The target is a head-to-tail stopper protein from an unclassified Caudoviricetes phage, possibly just one domain of it: MKVSDVPVPAHRLMLGDVGRTVISETYRDKNKTTKPTTWRKRDGTVGRKRLYTIDSIYVHSNGNILINSGIYLRRDTDVFFVLEMDDGDDADY

The starting binder is a nanobody (VHH): EVQLVESGGGLVQTGDSLRLSCAASGSTSSIHDMAWFRQAPGKQRELVARVLGNILKKYADFAKVRFTISRDTAKQTVYLQMSSLRPEDTAVYYCAVKADDTPYWGQGTQVTVSS

The predicted pose of the binder on its target:
């Protein structure tokens, strides 16, 4: 899985990002719709990163972000975009 | 649990187009990855196309030009638009999804392309 080198802070997500698959930390996943990822940052840090697809974005007046009516991000959360699927993922079916 | 129902298969002639549909039901909130596979008699099952989310797509070499995968997240449905069909596309086409990394498969739909 190829992931973007440079993240976007959550409050800078755009309408054009709806439908994209992303990786970020979340402080709440109300509906349990995200999945854990083994993706590591280039600095080797293993975070509590979650993978999910953006279907909707709500921006609260305080800048916090609600994704898909259940995934909660702080305004400055780093959001990384999945750019390519791993060729090995086909074998997992 | 996820249940998958394929539809849209049938007998067509060389050069025809066909649209396959696969509706997912059950515990679908954790589905991020949907795919189409096919299996011809006596051959191994092979990937046709995958979609992650709605935008990121992967195709087998034979499908890159002639086939299009798409997903309607609201309906939890994945489509395979096949055009310029050839006899070698004759196979059972299977819908597959991953929910929480667990794969689920449909029963398959037969596509037969005659000369």

Residues are numbered sequentially along each chain, not by an antibody scheme. Every structure and binding effect described here is a computational prediction, not a measurement.

The site combines the target's strands around T21 and L51–T53 with its tail, which runs from a greasy patch at V82–M85 through several aspartates to Y93. The nanobody's CDR2 lies against target G19–T21 and the greasy patch, while CDR1, CDR3 and the framework gather around Y93. Each step applies one or more swaps to the parent sequence, meaning the best nanobody so far.

The first step is K98Y+D101T, both in CDR3. Binder K98 forms a salt bridge with target D92 and rests against Y93, while binder D101 only grazes target K35. In silico, the variant's affinity falls far below the parent's. The variant has no reliable pose. Losing a positive charge beside the acidic tail is a plausible cause, though the two swaps cannot be separated.

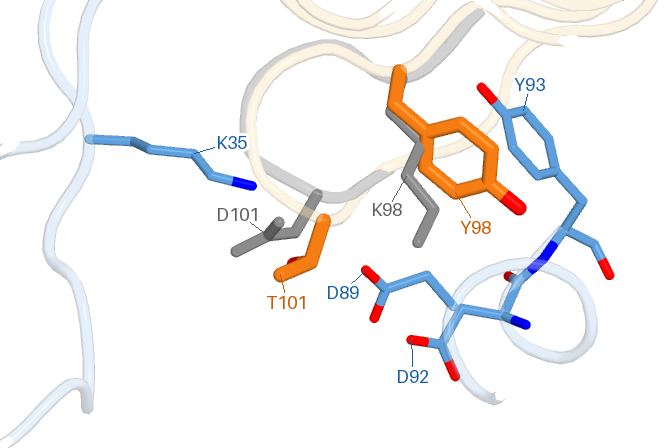
K98Y+D101T laid onto the parent's pose near target K35, D92 and Y93, with old side chains gray, new ones orange and target residues blue. The close-ups each come from a single predicted structure, whose polar contacts are dashed; the text counts only contacts that most of the models share.

Next comes D33F+K98W. Binder D33, in CDR1, hydrogen-bonds to target Y93 and lies against it, and K98 again starts from its salt bridge with target D92. The variant shows much poorer predicted binding. No convincing complex forms. Large rings here may crowd Y93, and neither can replace the polar bond it removes.

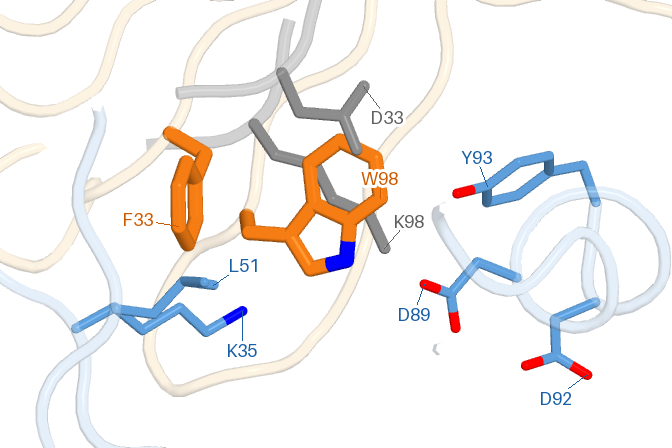
D33F+K98W beside target D89, D92 and Y93.

H32D+N54R changes CDR1 and CDR2. Binder H32 sits against target L51 and Y52, and binder N54 pairs backbone to backbone with target G19. The predicted effect is to leave binding about as it is. D32 trades the histidine's packing for a hydrogen bond to target T53, and R54 touches G19 without the backbone bond. Elsewhere, binder L47, R50 and K58 gain contacts with the acidic tail. Gains and losses may cancel, and the parent stays.

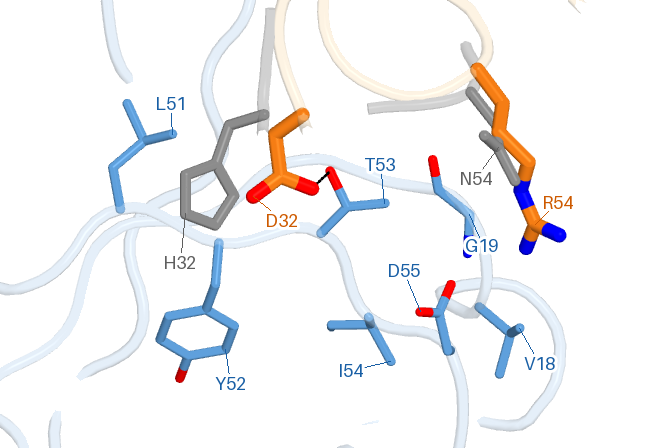
H32D+N54R with target G19, L51, Y52 and T53.

H32R+R50N replaces the same histidine along with binder R50, which lies against target M85 and D89 and forms a salt bridge with D90. Modelled binding under this pair is severely impaired. The nanobody finds no dependable placement. A short, neutral asparagine probably serves the acidic tail poorly, although the arginine at 32 may also be at fault.

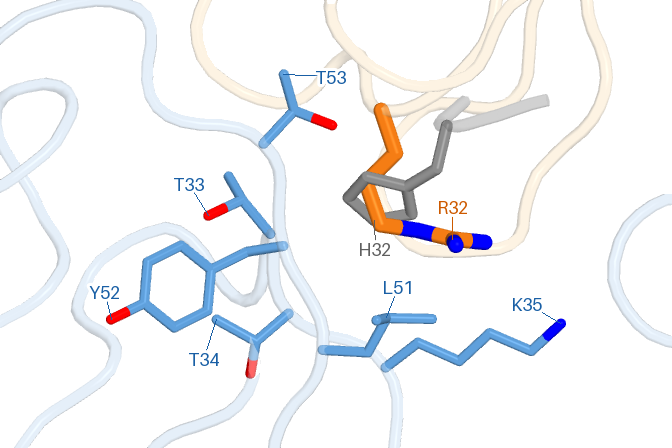
H32R with target K35, L51, Y52 and T53.

In L52M+P103R, the outgoing leucine touches target T21, V82 and M85, and the CDR3 proline rests on target Y93. The pair is flagged as a predicted affinity gain. M52 keeps the leucine's contacts and also reaches target L51. R103 stays against Y93, adds contact with target D92 and hydrogen-bonds to its backbone. A flexible hydrophobe suits the greasy patch and a positive charge suits the tail, so either swap could be responsible. Both enter the parent sequence.

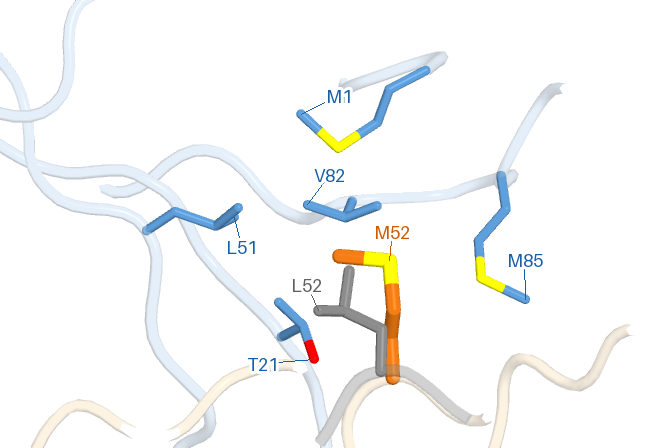
L52M among target T21, L51, V82 and M85.

M52I alters only that methionine, which lies among target T21, L51, V82 and M85. With this swap, binding drops steeply, per the model. No trustworthy pose remains. Isoleucine is hydrophobic too, so shape is the likely problem: unlike leucine and methionine, it branches at the beta carbon, right beside the backbone.

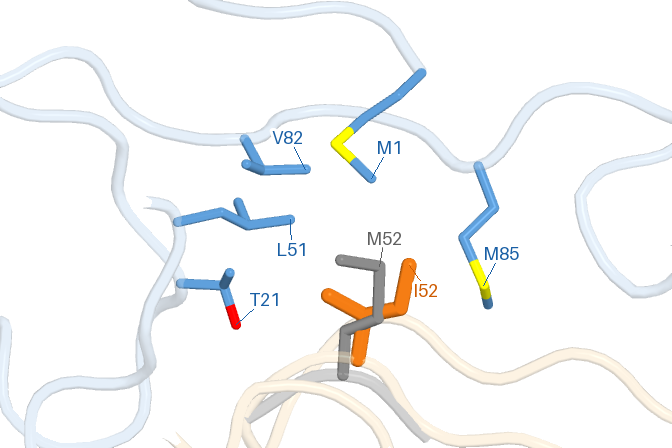
M52I among target T21, L51, V82 and M85.

H32N+N54R returns to the histidine against target L51 and Y52 and the asparagine paired with target G19. In silico, affinity declines relative to the parent. N32 keeps the packing and adds a hydrogen bond to the L51 backbone, while R54 keeps the G19 pairing and bonds to the backbone of target V18. These contacts do not explain the decline, and extra hydrogen bonds evidently guarantee nothing. The parent is kept.

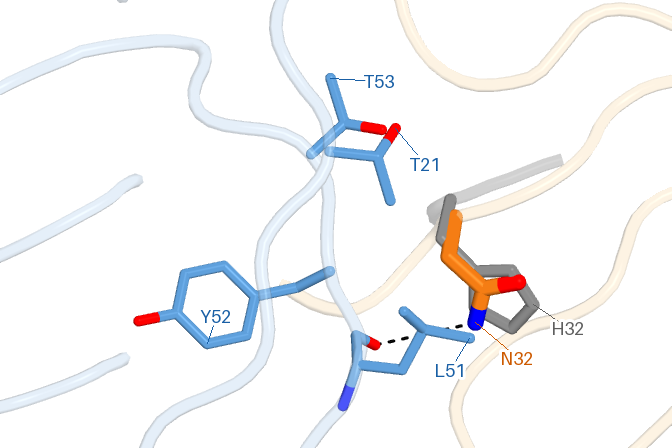
H32N with target T21, L51, Y52 and T53.

M52V again replaces the methionine that spans target T21, L51, V82 and M85. The variant shows far poorer computed binding. V52 touches target M1, T21 and M85 but no longer L51 or V82. Binder G53 also loses its backbone bond to target T53, and binder R71 its salt bridge with target D55. As with isoleucine, beta branching seems to fit badly, and here the disturbance appears to spread to other contacts.

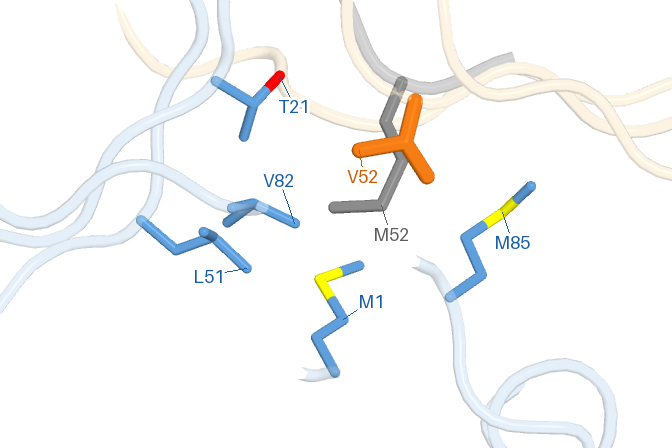
M52V with target M1, T21, L51, V82 and M85.

The next step is S29W+G53A. Binder S29 touches target N68 and hydrogen-bonds to it through the backbone, and binder G53 makes backbone bonds to target T21 and T53. The pair is predicted to weaken binding greatly. It yields no credible complex. Glycine lets a backbone approach closely, so even a methyl group may be too much, but the bulky tryptophan could equally be the cause.

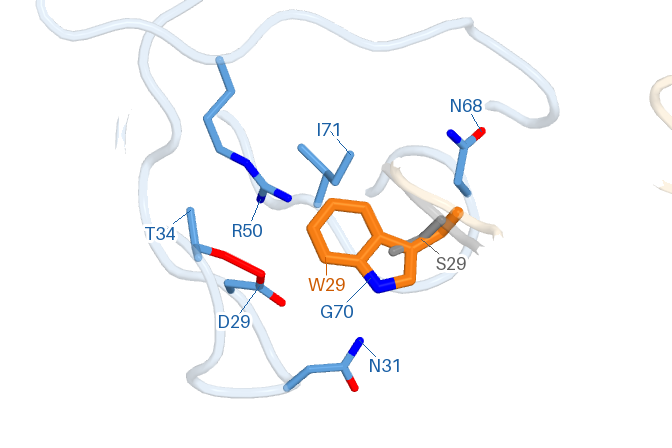
S29W laid onto the parent's pose near target N68, G70 and I71.

R50Y+G53T changes that glycine between target T21 and T53, together with the binder arginine that meets target M85, D89 and D90. Predicted binding is heavily impaired. The pose is again unreliable. The variant both removes a charge facing the tail and adds bulk at a close backbone contact, and either might be enough.

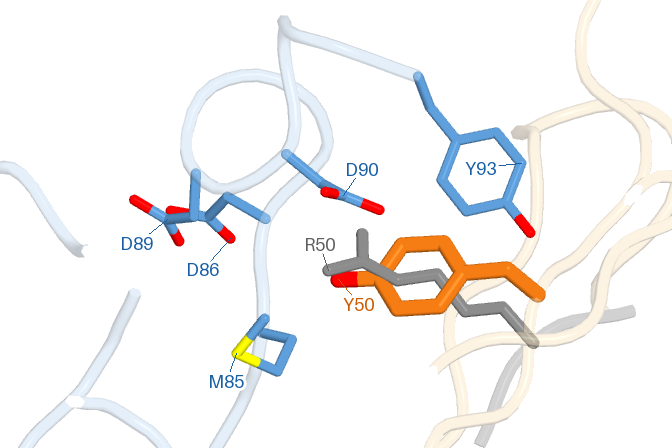
R50Y beside target M85, D89 and D90.

In I31G+L56H, binder I31 starts out paired backbone to backbone with target T53, and binder L56 lies along target V82–M85. The pair is flagged as a large predicted affinity loss. The model cannot place it with confidence. Glycine may loosen CDR1, and a polar histidine is probably a poor match for the greasy patch.

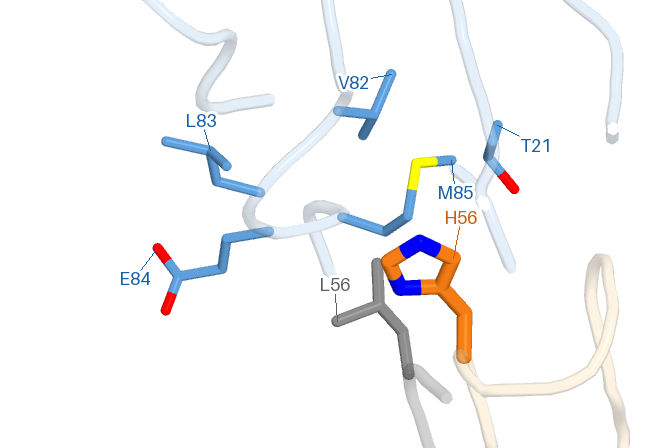
L56H against target V82, L83, E84 and M85.

D101N+R103Y acts on CDR3. Binder D101 has no lasting contact with the target, whereas R103 bonds to the backbone of target D92 and leans on Y93. With these swaps, modelled binding drops sharply. No dependable pose emerges. Since proline was workable at 103, lost charge may not be the whole story: the tyrosine ring may fit badly, or D101 may help shape the loop.

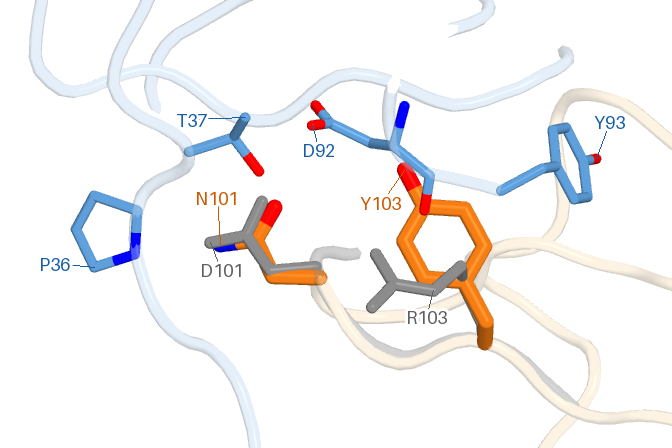
D101N+R103Y laid onto the parent's pose near target D92 and Y93.

M52V+K58G replaces the methionine in the greasy patch and binder K58, which forms salt bridges with target D87 and D90. In silico, affinity sinks well below the parent's. The variant has no convincing placement. M52V was already very costly alone, so this step says little about the lysine.

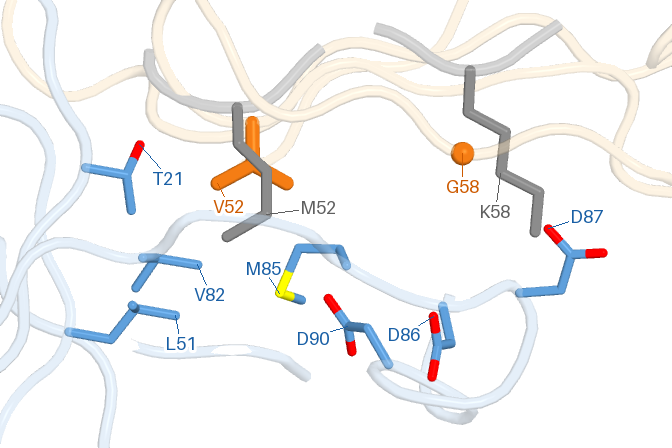
M52V+K58G with target V82, M85, D87 and D90.

I55R changes a CDR2 isoleucine that, in the current parent, only brushes target G19 and R20. The variant shows better predicted binding. R55 hydrogen-bonds to the backbone of target G16 and V18 and lies against target R20, despite their like charges. Its long side chain probably reaches backbone oxygens that isoleucine cannot use. That appears to outweigh both the repulsion and the loss of packing between binder S29 and target N68, and binder L56 and target E84. I55R joins the parent sequence.

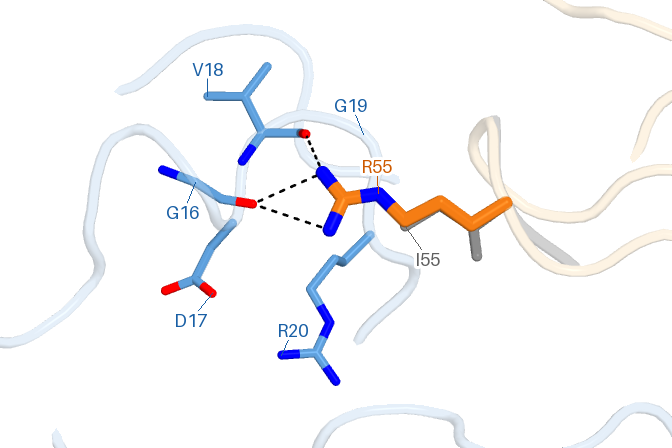
I55R with target G16, V18, G19 and R20.

L56M alters the neighboring leucine, now against target V82, L83 and M85. The swap is predicted to weaken binding. M56 keeps V82 and M85 but exchanges L83 for E84, and binder K98 loses a hydrogen bond to the backbone of target D89. Leucine's compact shape may fit this surface better, so the exchange that was accepted at 52 is not kept here.

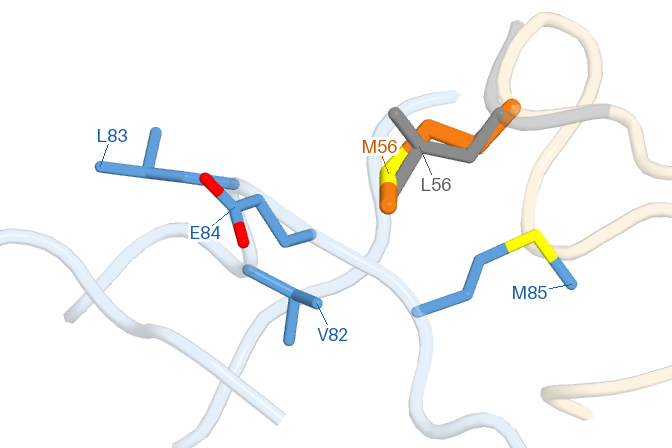
L56M against target V82, L83, E84 and M85.

V51F+K58V replaces binder V51, which hardly reaches target M85, and the lysine paired with target D87 and D90. Computed binding is badly impaired. No reliable complex results. Phenylalanine could distort the base of CDR2, and valine cannot pair with aspartate, but their shares of the loss are unknown.

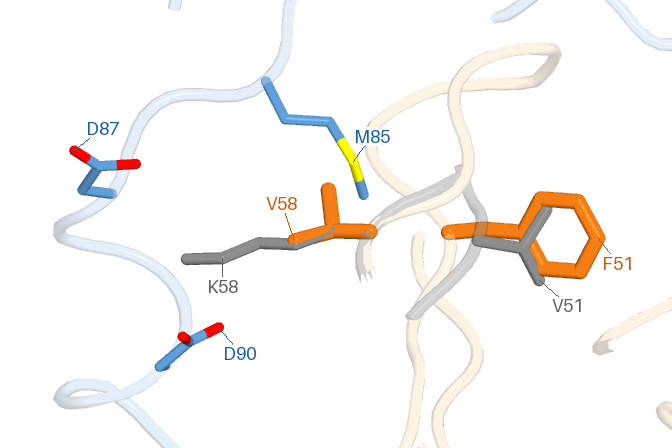
V51F+K58V laid onto the parent's pose near target M85, D87 and D90.

S29Y+D33E changes CDR1. Binder S29 makes a backbone bond to target N68. Binder D33 holds target Y93 through packing and both side-chain and backbone bonds, but sits near the like charge of target D89. The pair is flagged as a predicted affinity gain. Y29 keeps the backbone bond and spreads its ring over target N68, G70 and I71. E33 retains the packing and side-chain bond to Y93, without the backbone bond or the close approach to D89.

Along the tail, binder R50 exchanges target D89 for the D86 backbone, binder K58 gives up its D90 salt bridge and touches M85, and binder F37 meets D90. Added buried surface and eased repulsion are both plausible reasons, and neither swap was tested alone. Both are carried forward.

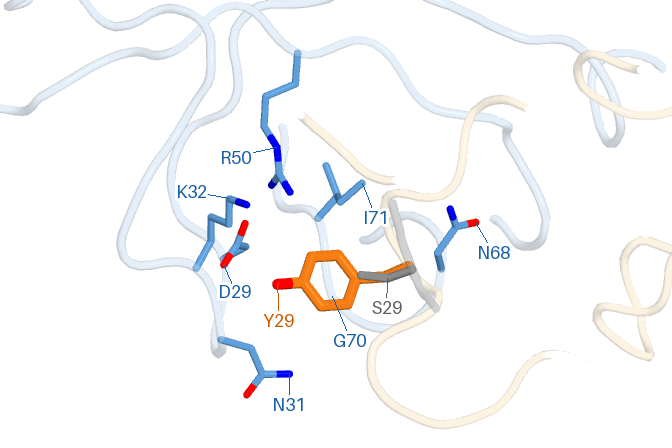
S29Y with target N68, G70 and I71.

The best design overall carries S29Y+D33E+L52M+I55R+P103R. It has a confidently modelled interface and is predicted to bind far better than the starting nanobody: EVQLVESGGGLVQTGDSLRLSCAASGSTYSIHEMAWFRQAPGKQRELVARVMGNRLKKYADFAKVRFTISRDTAKQTVYLQMSSLRPEDTAVYYCAVKADDTRYWGQGTQVTVSS

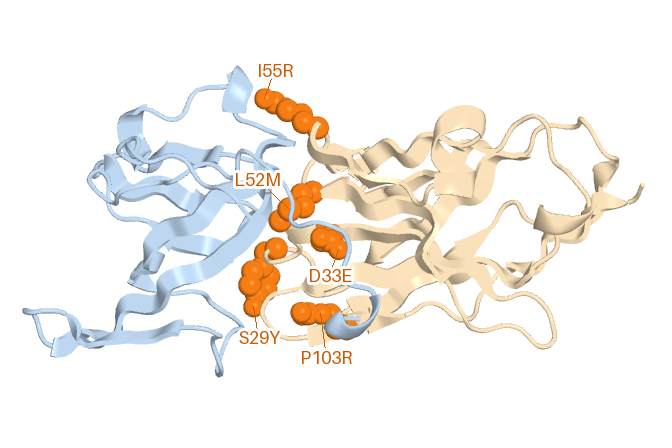
The whole final complex, with the target pale blue, the binder pale orange and the side chains that differ from the start as orange spheres.

For this target, the predictions favor a binder that meets the acidic tail with positive side chains at 50, 58, 98 and 103. They favor cradling target Y93 with binder A35, F37, A96 and W105, plus a hydrogen-bonding glutamate at 33. Every variant that removed one of those positive charges fared much worse, though always alongside another swap.

Single swaps give the firmest guidance: methionine at 52 and leucine at 56 for the greasy patch, and arginine at 55 to reach the backbone of target G16 and V18. With less certainty, the predictions favor tyrosine at 29 over target N68, G70 and I71, and keeping I31, H32, G53 and N54 along the target's strands. They argue against beta-branched residues at 52 and, more tentatively, against any side chain at 53 or aromatic rings at 33, 98 and 103 around the tip of the tail.